A helical glutamate marked the site on the target, a DUF6471 domain-containing protein from Alphaproteobacteria: both CDR1 and CDR2 of the starting nanobody (VHH) hydrogen-bonded to it.

Target sequence: MPEAMIAQRSLPPKPEARKDNPINAQFEDKAKALLRYAMVQKGVGVEELAARLNEMGVQISAGGLANKISRGGFSSAFLLQCMEAMGINLAPLPR

Starting nanobody: QVQLQESGGGLVQAGGSLRLSCAASGNIVSTGTMGWYRQAPGKEREFVAAILISGFTNYADSVKGRFTISRDNAKNTVYLQMNSLKPEDTAVYYCASIGRRYWGQGTQVTVSS

Structure prediction before any mutation:
């Protein structure tokens, strides 16, 4: 093996290696933008969204929610929880 | 536009049961998260229970095991079955669409000791 490849393998995998697939990063950014857009359109701030999520059984603080949105890469399940909390009904497939 | 109408409140002795109903105009019950809230005199309104579109339910700790939220989508109605009632449950109970911010007018529940 080339020594450069060995040196890179001796380090823990970087988050950049996981993010070097630009299509995934692009869609994570789109999901973040969609969530922020929905919050603006519904007039729902982070504190109010966190309160609604907790009422739905999703345990999250306002600070934790803000961090999760800012980082992006949140699950599709989390996005769906937020949309339901804002009264946004995504057109689901039957069953 | 959408109206929520609670019914089923009244006076009941401690340990008793009541069933509240919330009739909605339109299909809001099947297409959104619905909830029950309550407000006792001199206190802030507090969350009681929610039922999600999926049918998943969540309860305030103070009512878990005693209250059950349910819905009948065909009747566009949400229910709150209240068992083992305590004087601390005395309040005006409100039905709400959590995500669309619609609120009912409320129904009084009074639990005598």
């Amino acid at each position: 093996m080339p020594e450069a490849m060995i040196a890179q393998r001796s380090l823990p995998p970087k988050p950049e290696a996981r993010k070097d697939n630009p299509i995934n990063a692009q869609f994570e950014d789109k999901a973040k933008a969609l969530l922020r857009y929905a919050m603006v359109q519904k007039g729902v701030g982070v504190e109010e969204l966190a309160a609604r999520l907790n009422e739905m059984g999703v345990q999250i603080s306002a600070g934790g929610l803000a961090n999760k949105i800012s980082r992006g890469g949140f699950s599709s399940a989390f996005l769906l929880q937020c949309m339901e909390a804002m009264g946004i009904n995504l057109a689901p497939l039957p069953r | 536009q959408v109206q929520l109408q609670e019914s089923g409140g009244g006076l009941v002795q401690a340990g008793g049961s009541l069933r509240l109903s919330c009739a909605a105009s339109g299909n809001i019950v099947s297409t959104g998260t619905m909830g029950w809230y309550r407000q006792a005199p001199g206190k802030e309104r507090e969350f009681v229970a929610a039922i999600l579109i999926s049918g998943f339910t969540n309860y305030a700790d103070s009512v878990k095991g005693r209250f059950t939220i349910s819905r009948d989508n065909a009747k566009n109605t949400v229910y709150l079955q209240m068992n083992s009632l305590k004087p601390e449950d005395t309040a005006v109970y409100y039905c709400a669409s959590i995500g669309r911010r619609y609120w009912g007018q409320g129904t009084q529940v009074t639990v005598s000791s």

All structures and effects on binding were computational predictions, not measurements. Numbering runs sequentially along each chain, not by an antibody scheme.

That glutamate, target E84, met binder T33 and I53. Binder framework residues Y37 and F47 lay against target E55, and I98 in CDR3 rested on target R52. Each step mutated the reference, the best nanobody so far, and mutations were kept only when they improved on it.

## Step 1: F56 and R100

Predicted affinity after F56->H/R100->Y stood far below that of the reference. Binder F56 in CDR2 had only grazed target M56, and R100 in CDR3 had no stable partner. The variant could not be placed reliably, which these sparse contacts did not explain.

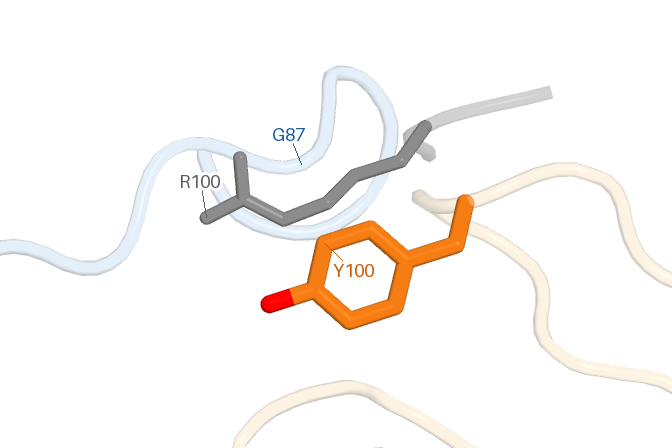
R100->Y near target G87, with the old side chain gray, the new one orange and target residues blue. The close-ups each come from a single predicted structure, whose polar contacts are dashed; some don't hold up in repeat predictions, and the text doesn't count them.

## Step 2: T33 and L52

Modelled engagement of the target by the T33->V/L52->F variant waned sharply. Binder T33 had hydrogen-bonded to target E84, and L52 in CDR2 had lain against target M56 and E84. No dependable pose remained. Valine lacks threonine's hydroxyl and phenylalanine adds bulk, so either could have contributed.

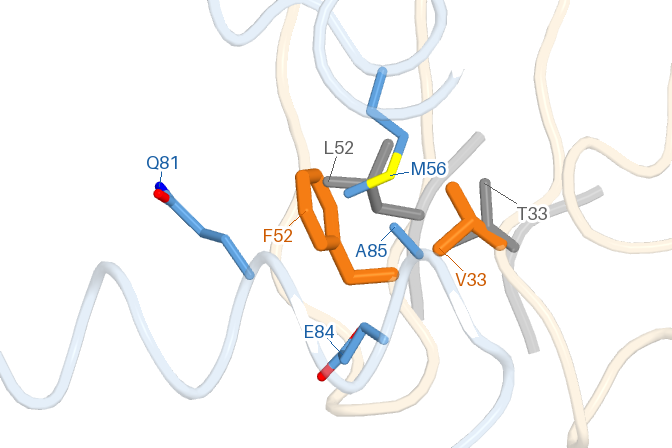
T33->V/L52->F with target M56, Q81, E84 and A85.

## Step 3: T33 and L52

With T33->R/L52->F, the binder was predicted to bind far less tightly. Arginine could in principle pair with target E84, but no convincing complex formed. Because this step shared L52->F with the previous one, neither isolated position 33.

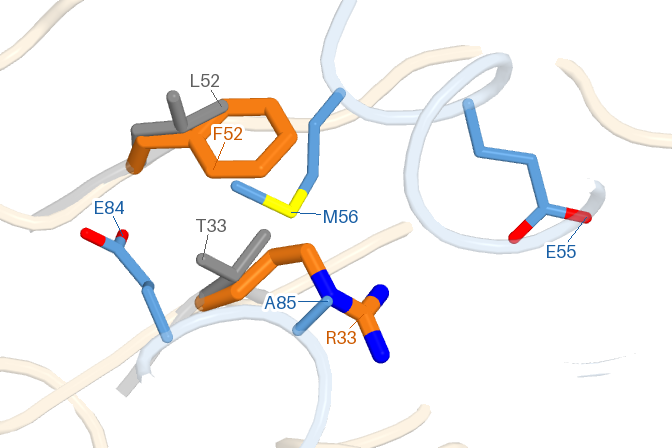
T33->R/L52->F laid onto the reference pose, near target E55, M56 and E84.

## Step 4: T31 and G99

With T31->I/G99->Y in place, computed binding was weaker than for the reference. Binder T31 in CDR1 had brushed target N89, while G99 in CDR3 sat close to target R52 and the stretch from E84 to G87. The new pose was uncertain, and a ring may have been too large for that space.

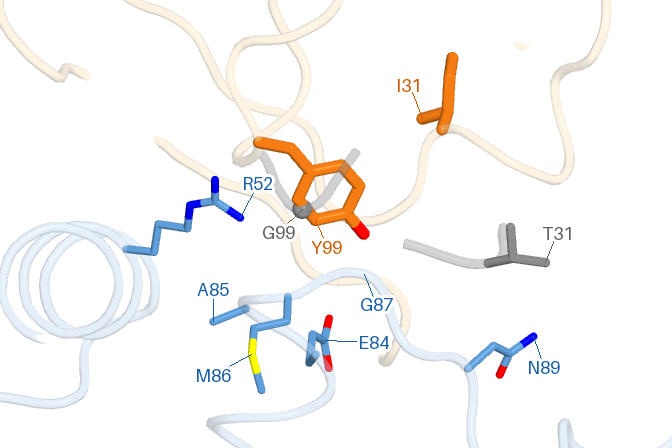
T31->I/G99->Y with target R52, E84 to G87 and N89.

## Step 5: I53 and G99

Expected affinity after I53->N/G99->W fell below that of the reference. Binder I53 had rested on target E84 and made a backbone hydrogen bond with it. The variant found no clear position, again consistent with crowding at binder position 99, although the loss of isoleucine's packing may also have mattered.

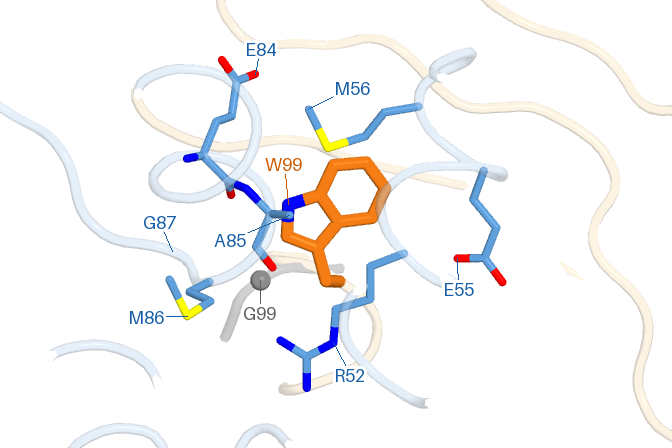
G99->W laid onto the reference pose, near target R52 and E84 to G87.

## Step 6: N58 and G99

Predicted engagement by the N58->G/G99->R variant dropped steeply. Binder N58 in CDR2 had hydrogen-bonded to the backbone of target N54 and E55 and lain against target M56 and G57. Glycine removed that amide, and arginine put a long, positive side chain near target R52. Either might explain the lack of a reliable pose.

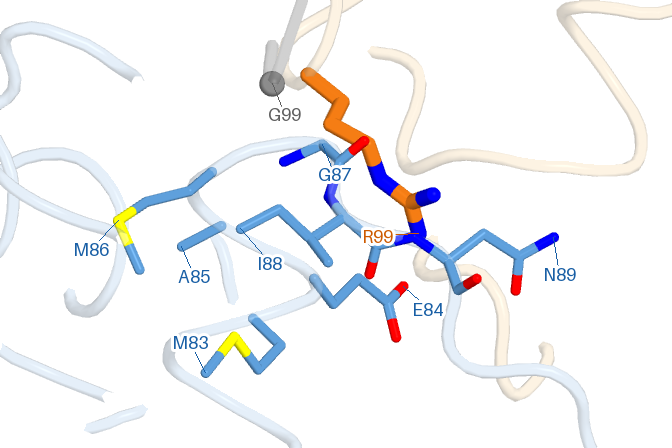
G99->R laid onto the reference pose, beside target M83 to N89.

## Step 7: G99 and R101

With G99->S/R101->E, the binder was predicted to bind far more tightly, and this variant became the reference. Where glycine had made only glancing contact, binder S99 formed a backbone hydrogen bond with target R52 and nestled against target M86. Binder N58 also gained packing against target E55.

Position 101 in CDR3 had no lasting contact before or after. The contacts therefore pointed to the small serine, but a benefit from the charge reversal could not be excluded.

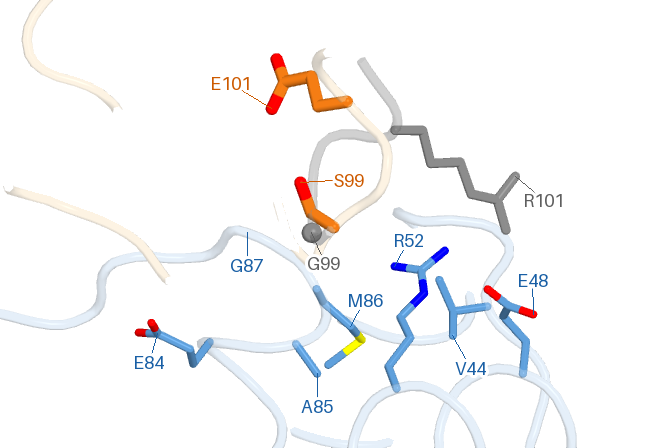
G99->S/R101->E with target E48, R52 and E84 to G87.

## Step 8: I53 and R100

With I53->T/R100->H in place, modelled binding was much weaker. In the new reference, binder R100 formed salt bridges with target E48 and E55 and lay against target R52 despite their like charges. Histidine offered the glutamates only hydrogen bonds. Binder T53 kept isoleucine's packing against target E84 and added hydrogen bonds to it, so the lost salt bridges were the likelier cause.

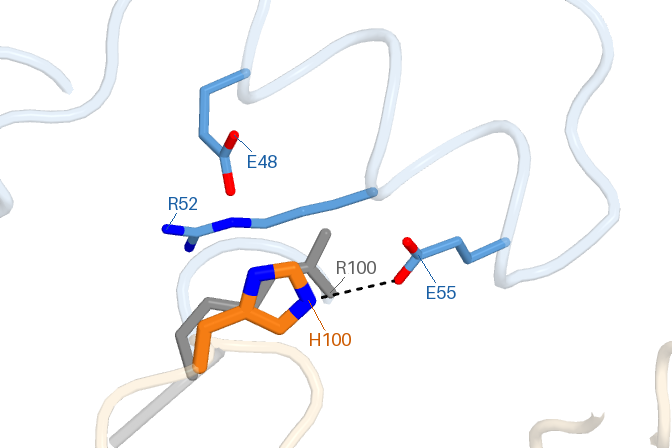
R100->H with target E48, R52 and E55.

## Step 9: N58 and S99

Computed affinity after N58->L/S99->G stood far below that of the reference. Leucine's side chain cannot reproduce asparagine's hydrogen bonds to the backbone of target N54 and E55, and glycine removed the serine that met target M86. The variant had no trustworthy pose, possibly because of both losses.

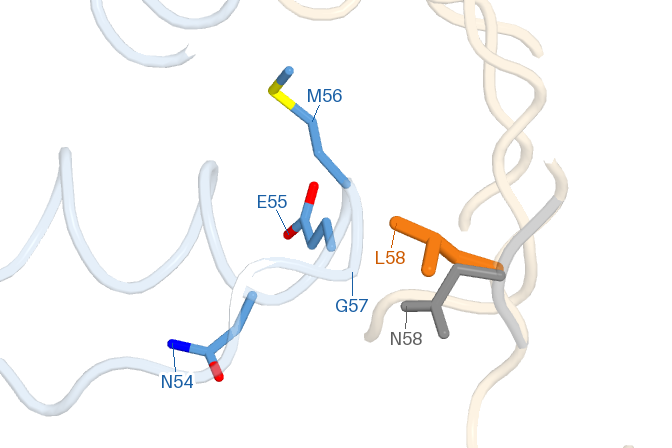
N58->L laid onto the reference pose, beside target N54 to G57.

## Step 10: S99 and R100

Engagement by the S99->D/R100->F variant was predicted to weaken greatly. The binder adopted a different pose, in which D99 merely skimmed target R36 and F100 had no consistent partner. Removing a positive charge and adding a negative one probably suited target E48 and E55 poorly.

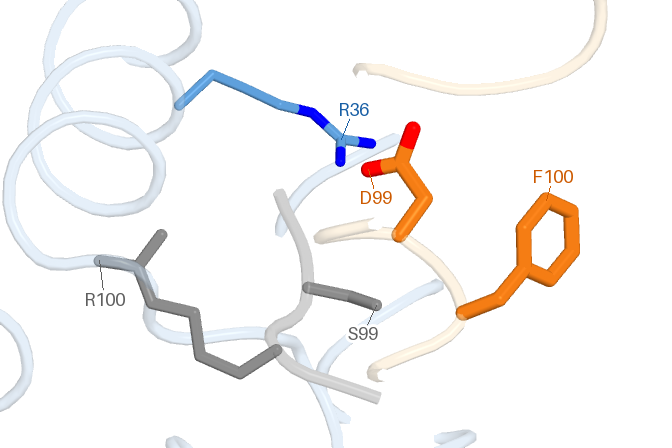
S99->D/R100->F near target R36, with the old binder laid onto the new pose.

## Step 11: I53 and N58

With I53->L/N58->E, the binder was expected to bind much less tightly. No reliable complex emerged. Unlike asparagine, a charged glutamate cannot donate hydrogen bonds to the backbone of target N54 and E55, and the latter's charge may have repelled it. Leucine also changed the shape presented to target E84.

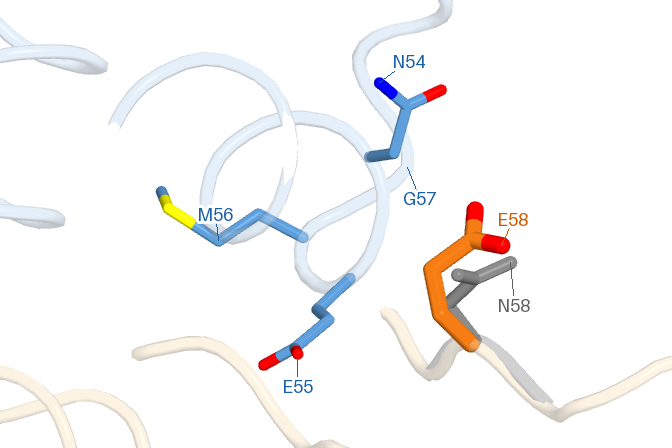
N58->E laid onto the reference pose, beside target N54 to G57.

## Step 12: T33 and S99

With T33->S/S99->L in place, predicted binding was far weaker. In the reference, binder T33 both hydrogen-bonded to target E84 and packed against it. Serine kept the hydroxyl but lost the methyl group, while leucine may have overfilled the space by target R52 and M86. The variant's position was unresolved.

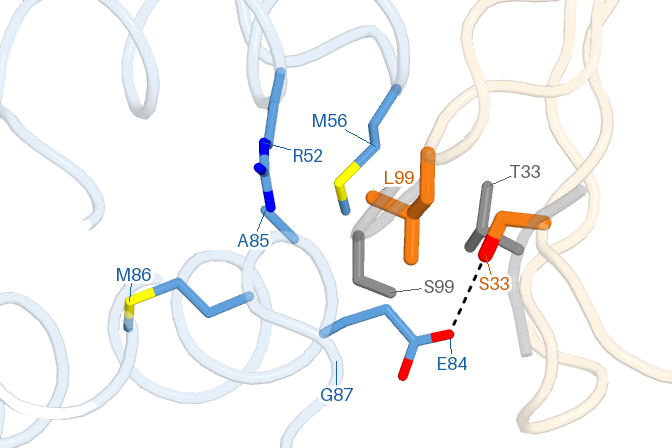
T33->S/S99->L with target R52, M56, E84 and M86.

## Step 13: I98 and S99

Modelled affinity after I98->G/S99->G fell far below that of the reference. Binder I98 had been wedged among target R52, E55, M56, E84 and A85, whereas G98 only brushed target R52 and A85. Binder G99 kept the backbone hydrogen bond to target R52 but not the packing against target M86. A new salt bridge from binder E101 to target K42 apparently could not offset the lost packing.

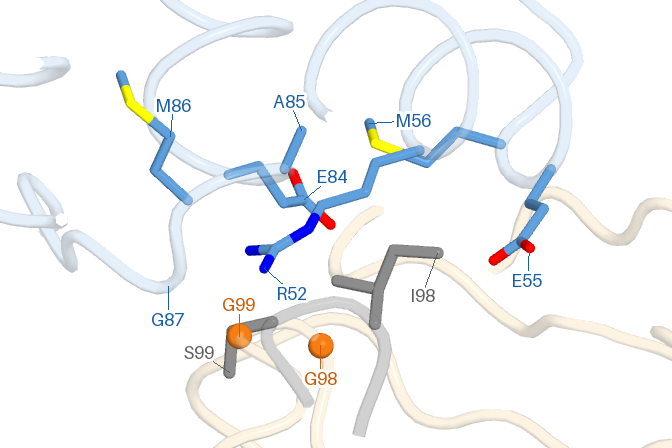
I98->G/S99->G with target R52, E55, M56 and E84 to G87.

## Step 14: G32 and S99

Computed engagement by the G32->A/S99->P variant waned sharply. Binder G32 in CDR1 had lightly touched target E84, and the variant could not be positioned with confidence. Proline restricts the backbone and lacks an amide hydrogen, so it may have disturbed the bond to target R52, though alanine's effect was not separated.

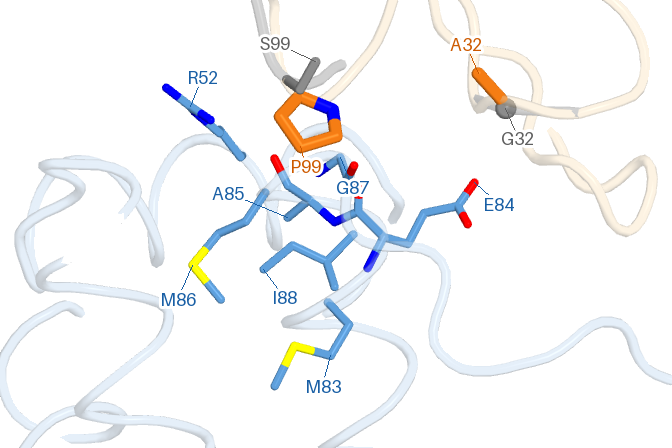
G32->A/S99->P laid onto the reference pose, near target R52 and M83 to I88.

## Step 15: N58 and I98

With N58->G/I98->S, the binder was predicted to hold the target far less tightly. The mutations removed both the amide that bonded to the target backbone and the hydrophobic side chain that reached target R52, M56 and E84. No settled pose remained, plausibly for both reasons.

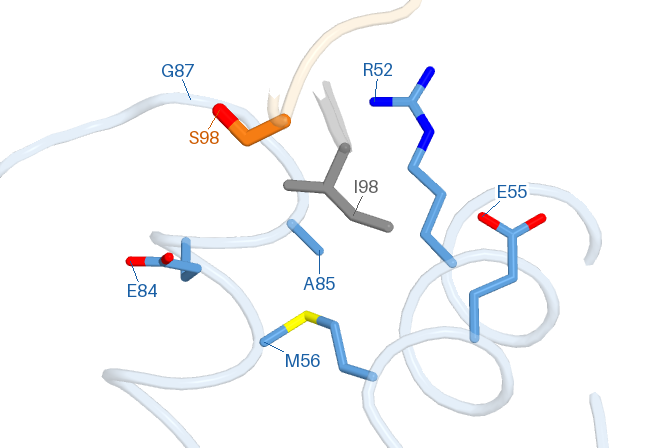
I98->S laid onto the reference pose, near target R52, E55, M56 and E84.

## Step 16: L52 and F56

With L52->N/F56->L in place, predicted binding was stronger, and this variant became the reference. Binder L52 had leaned on target M56, and F56 had grazed target M56 and G57. Neither replacement made a persistent contact, and binder I98 lost its packing against target A85. The contacts did not explain the gain.

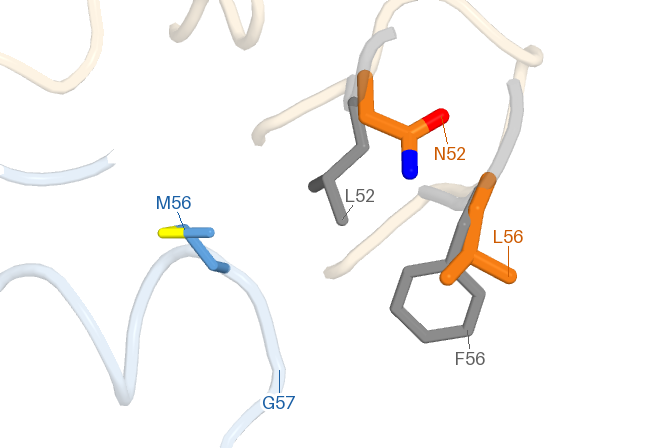
L52->N/F56->L with target M56 and G57.

## Step 17: T31 and G32

Expected affinity after T31->D/G32->I stood below that of the reference. Before and after, binder position 31 had no stable partner and position 32 only skimmed target E84, so the contacts gave no reason for the decline.

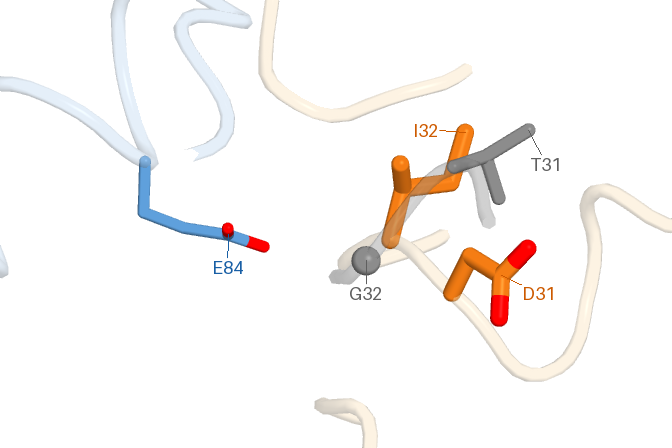
T31->D/G32->I with target E84.

## The resulting design

The best design came from step 16 and carried L52->N/F56->L/G99->S/R101->E. It was predicted to bind far better than the starting nanobody, with a confidently modelled interface.

Final nanobody: QVQLQESGGGLVQAGGSLRLSCAASGNIVSTGTMGWYRQAPGKEREFVAAINISGLTNYADSVKGRFTISRDNAKNTVYLQMNSLKPEDTAVYYCASISREYWGQGTQVTVSS

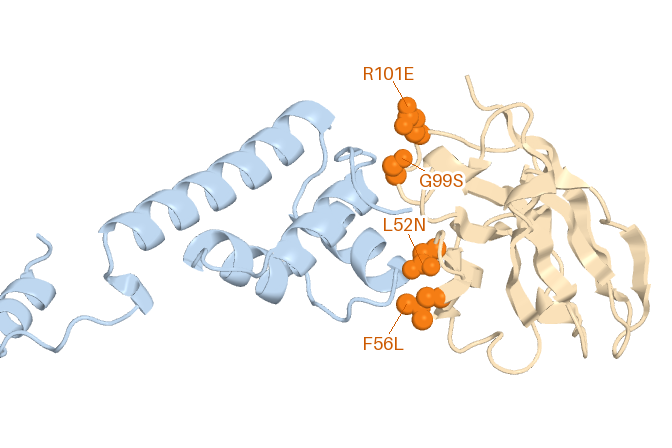
The whole final complex, with the target pale blue, the binder pale orange and side chains that differ from the start as orange spheres.

Because mutations came in pairs, individual preferences remained inferences. In CDR3, the predictions favored a hydrophobic I98 against target R52, E55, M56 and E84, a small S99 meeting target R52 and M86, and a positive R100 bridging target E48 and E55. Elsewhere they favored the hydroxyl-bearing T33 at target E84 and the amide of N58 at the backbone of target N54 and E55. The binder's aromatic Y37 and F47 supported target E55 but were never varied.

Large hydrophobic side chains were not required at binder position 52, nor an aromatic one at 56. The predictions disfavored variants with bulky, charged or proline residues at binder position 99, a shortened side chain at 98, no arginine at 100, or replacements of T33 or N58.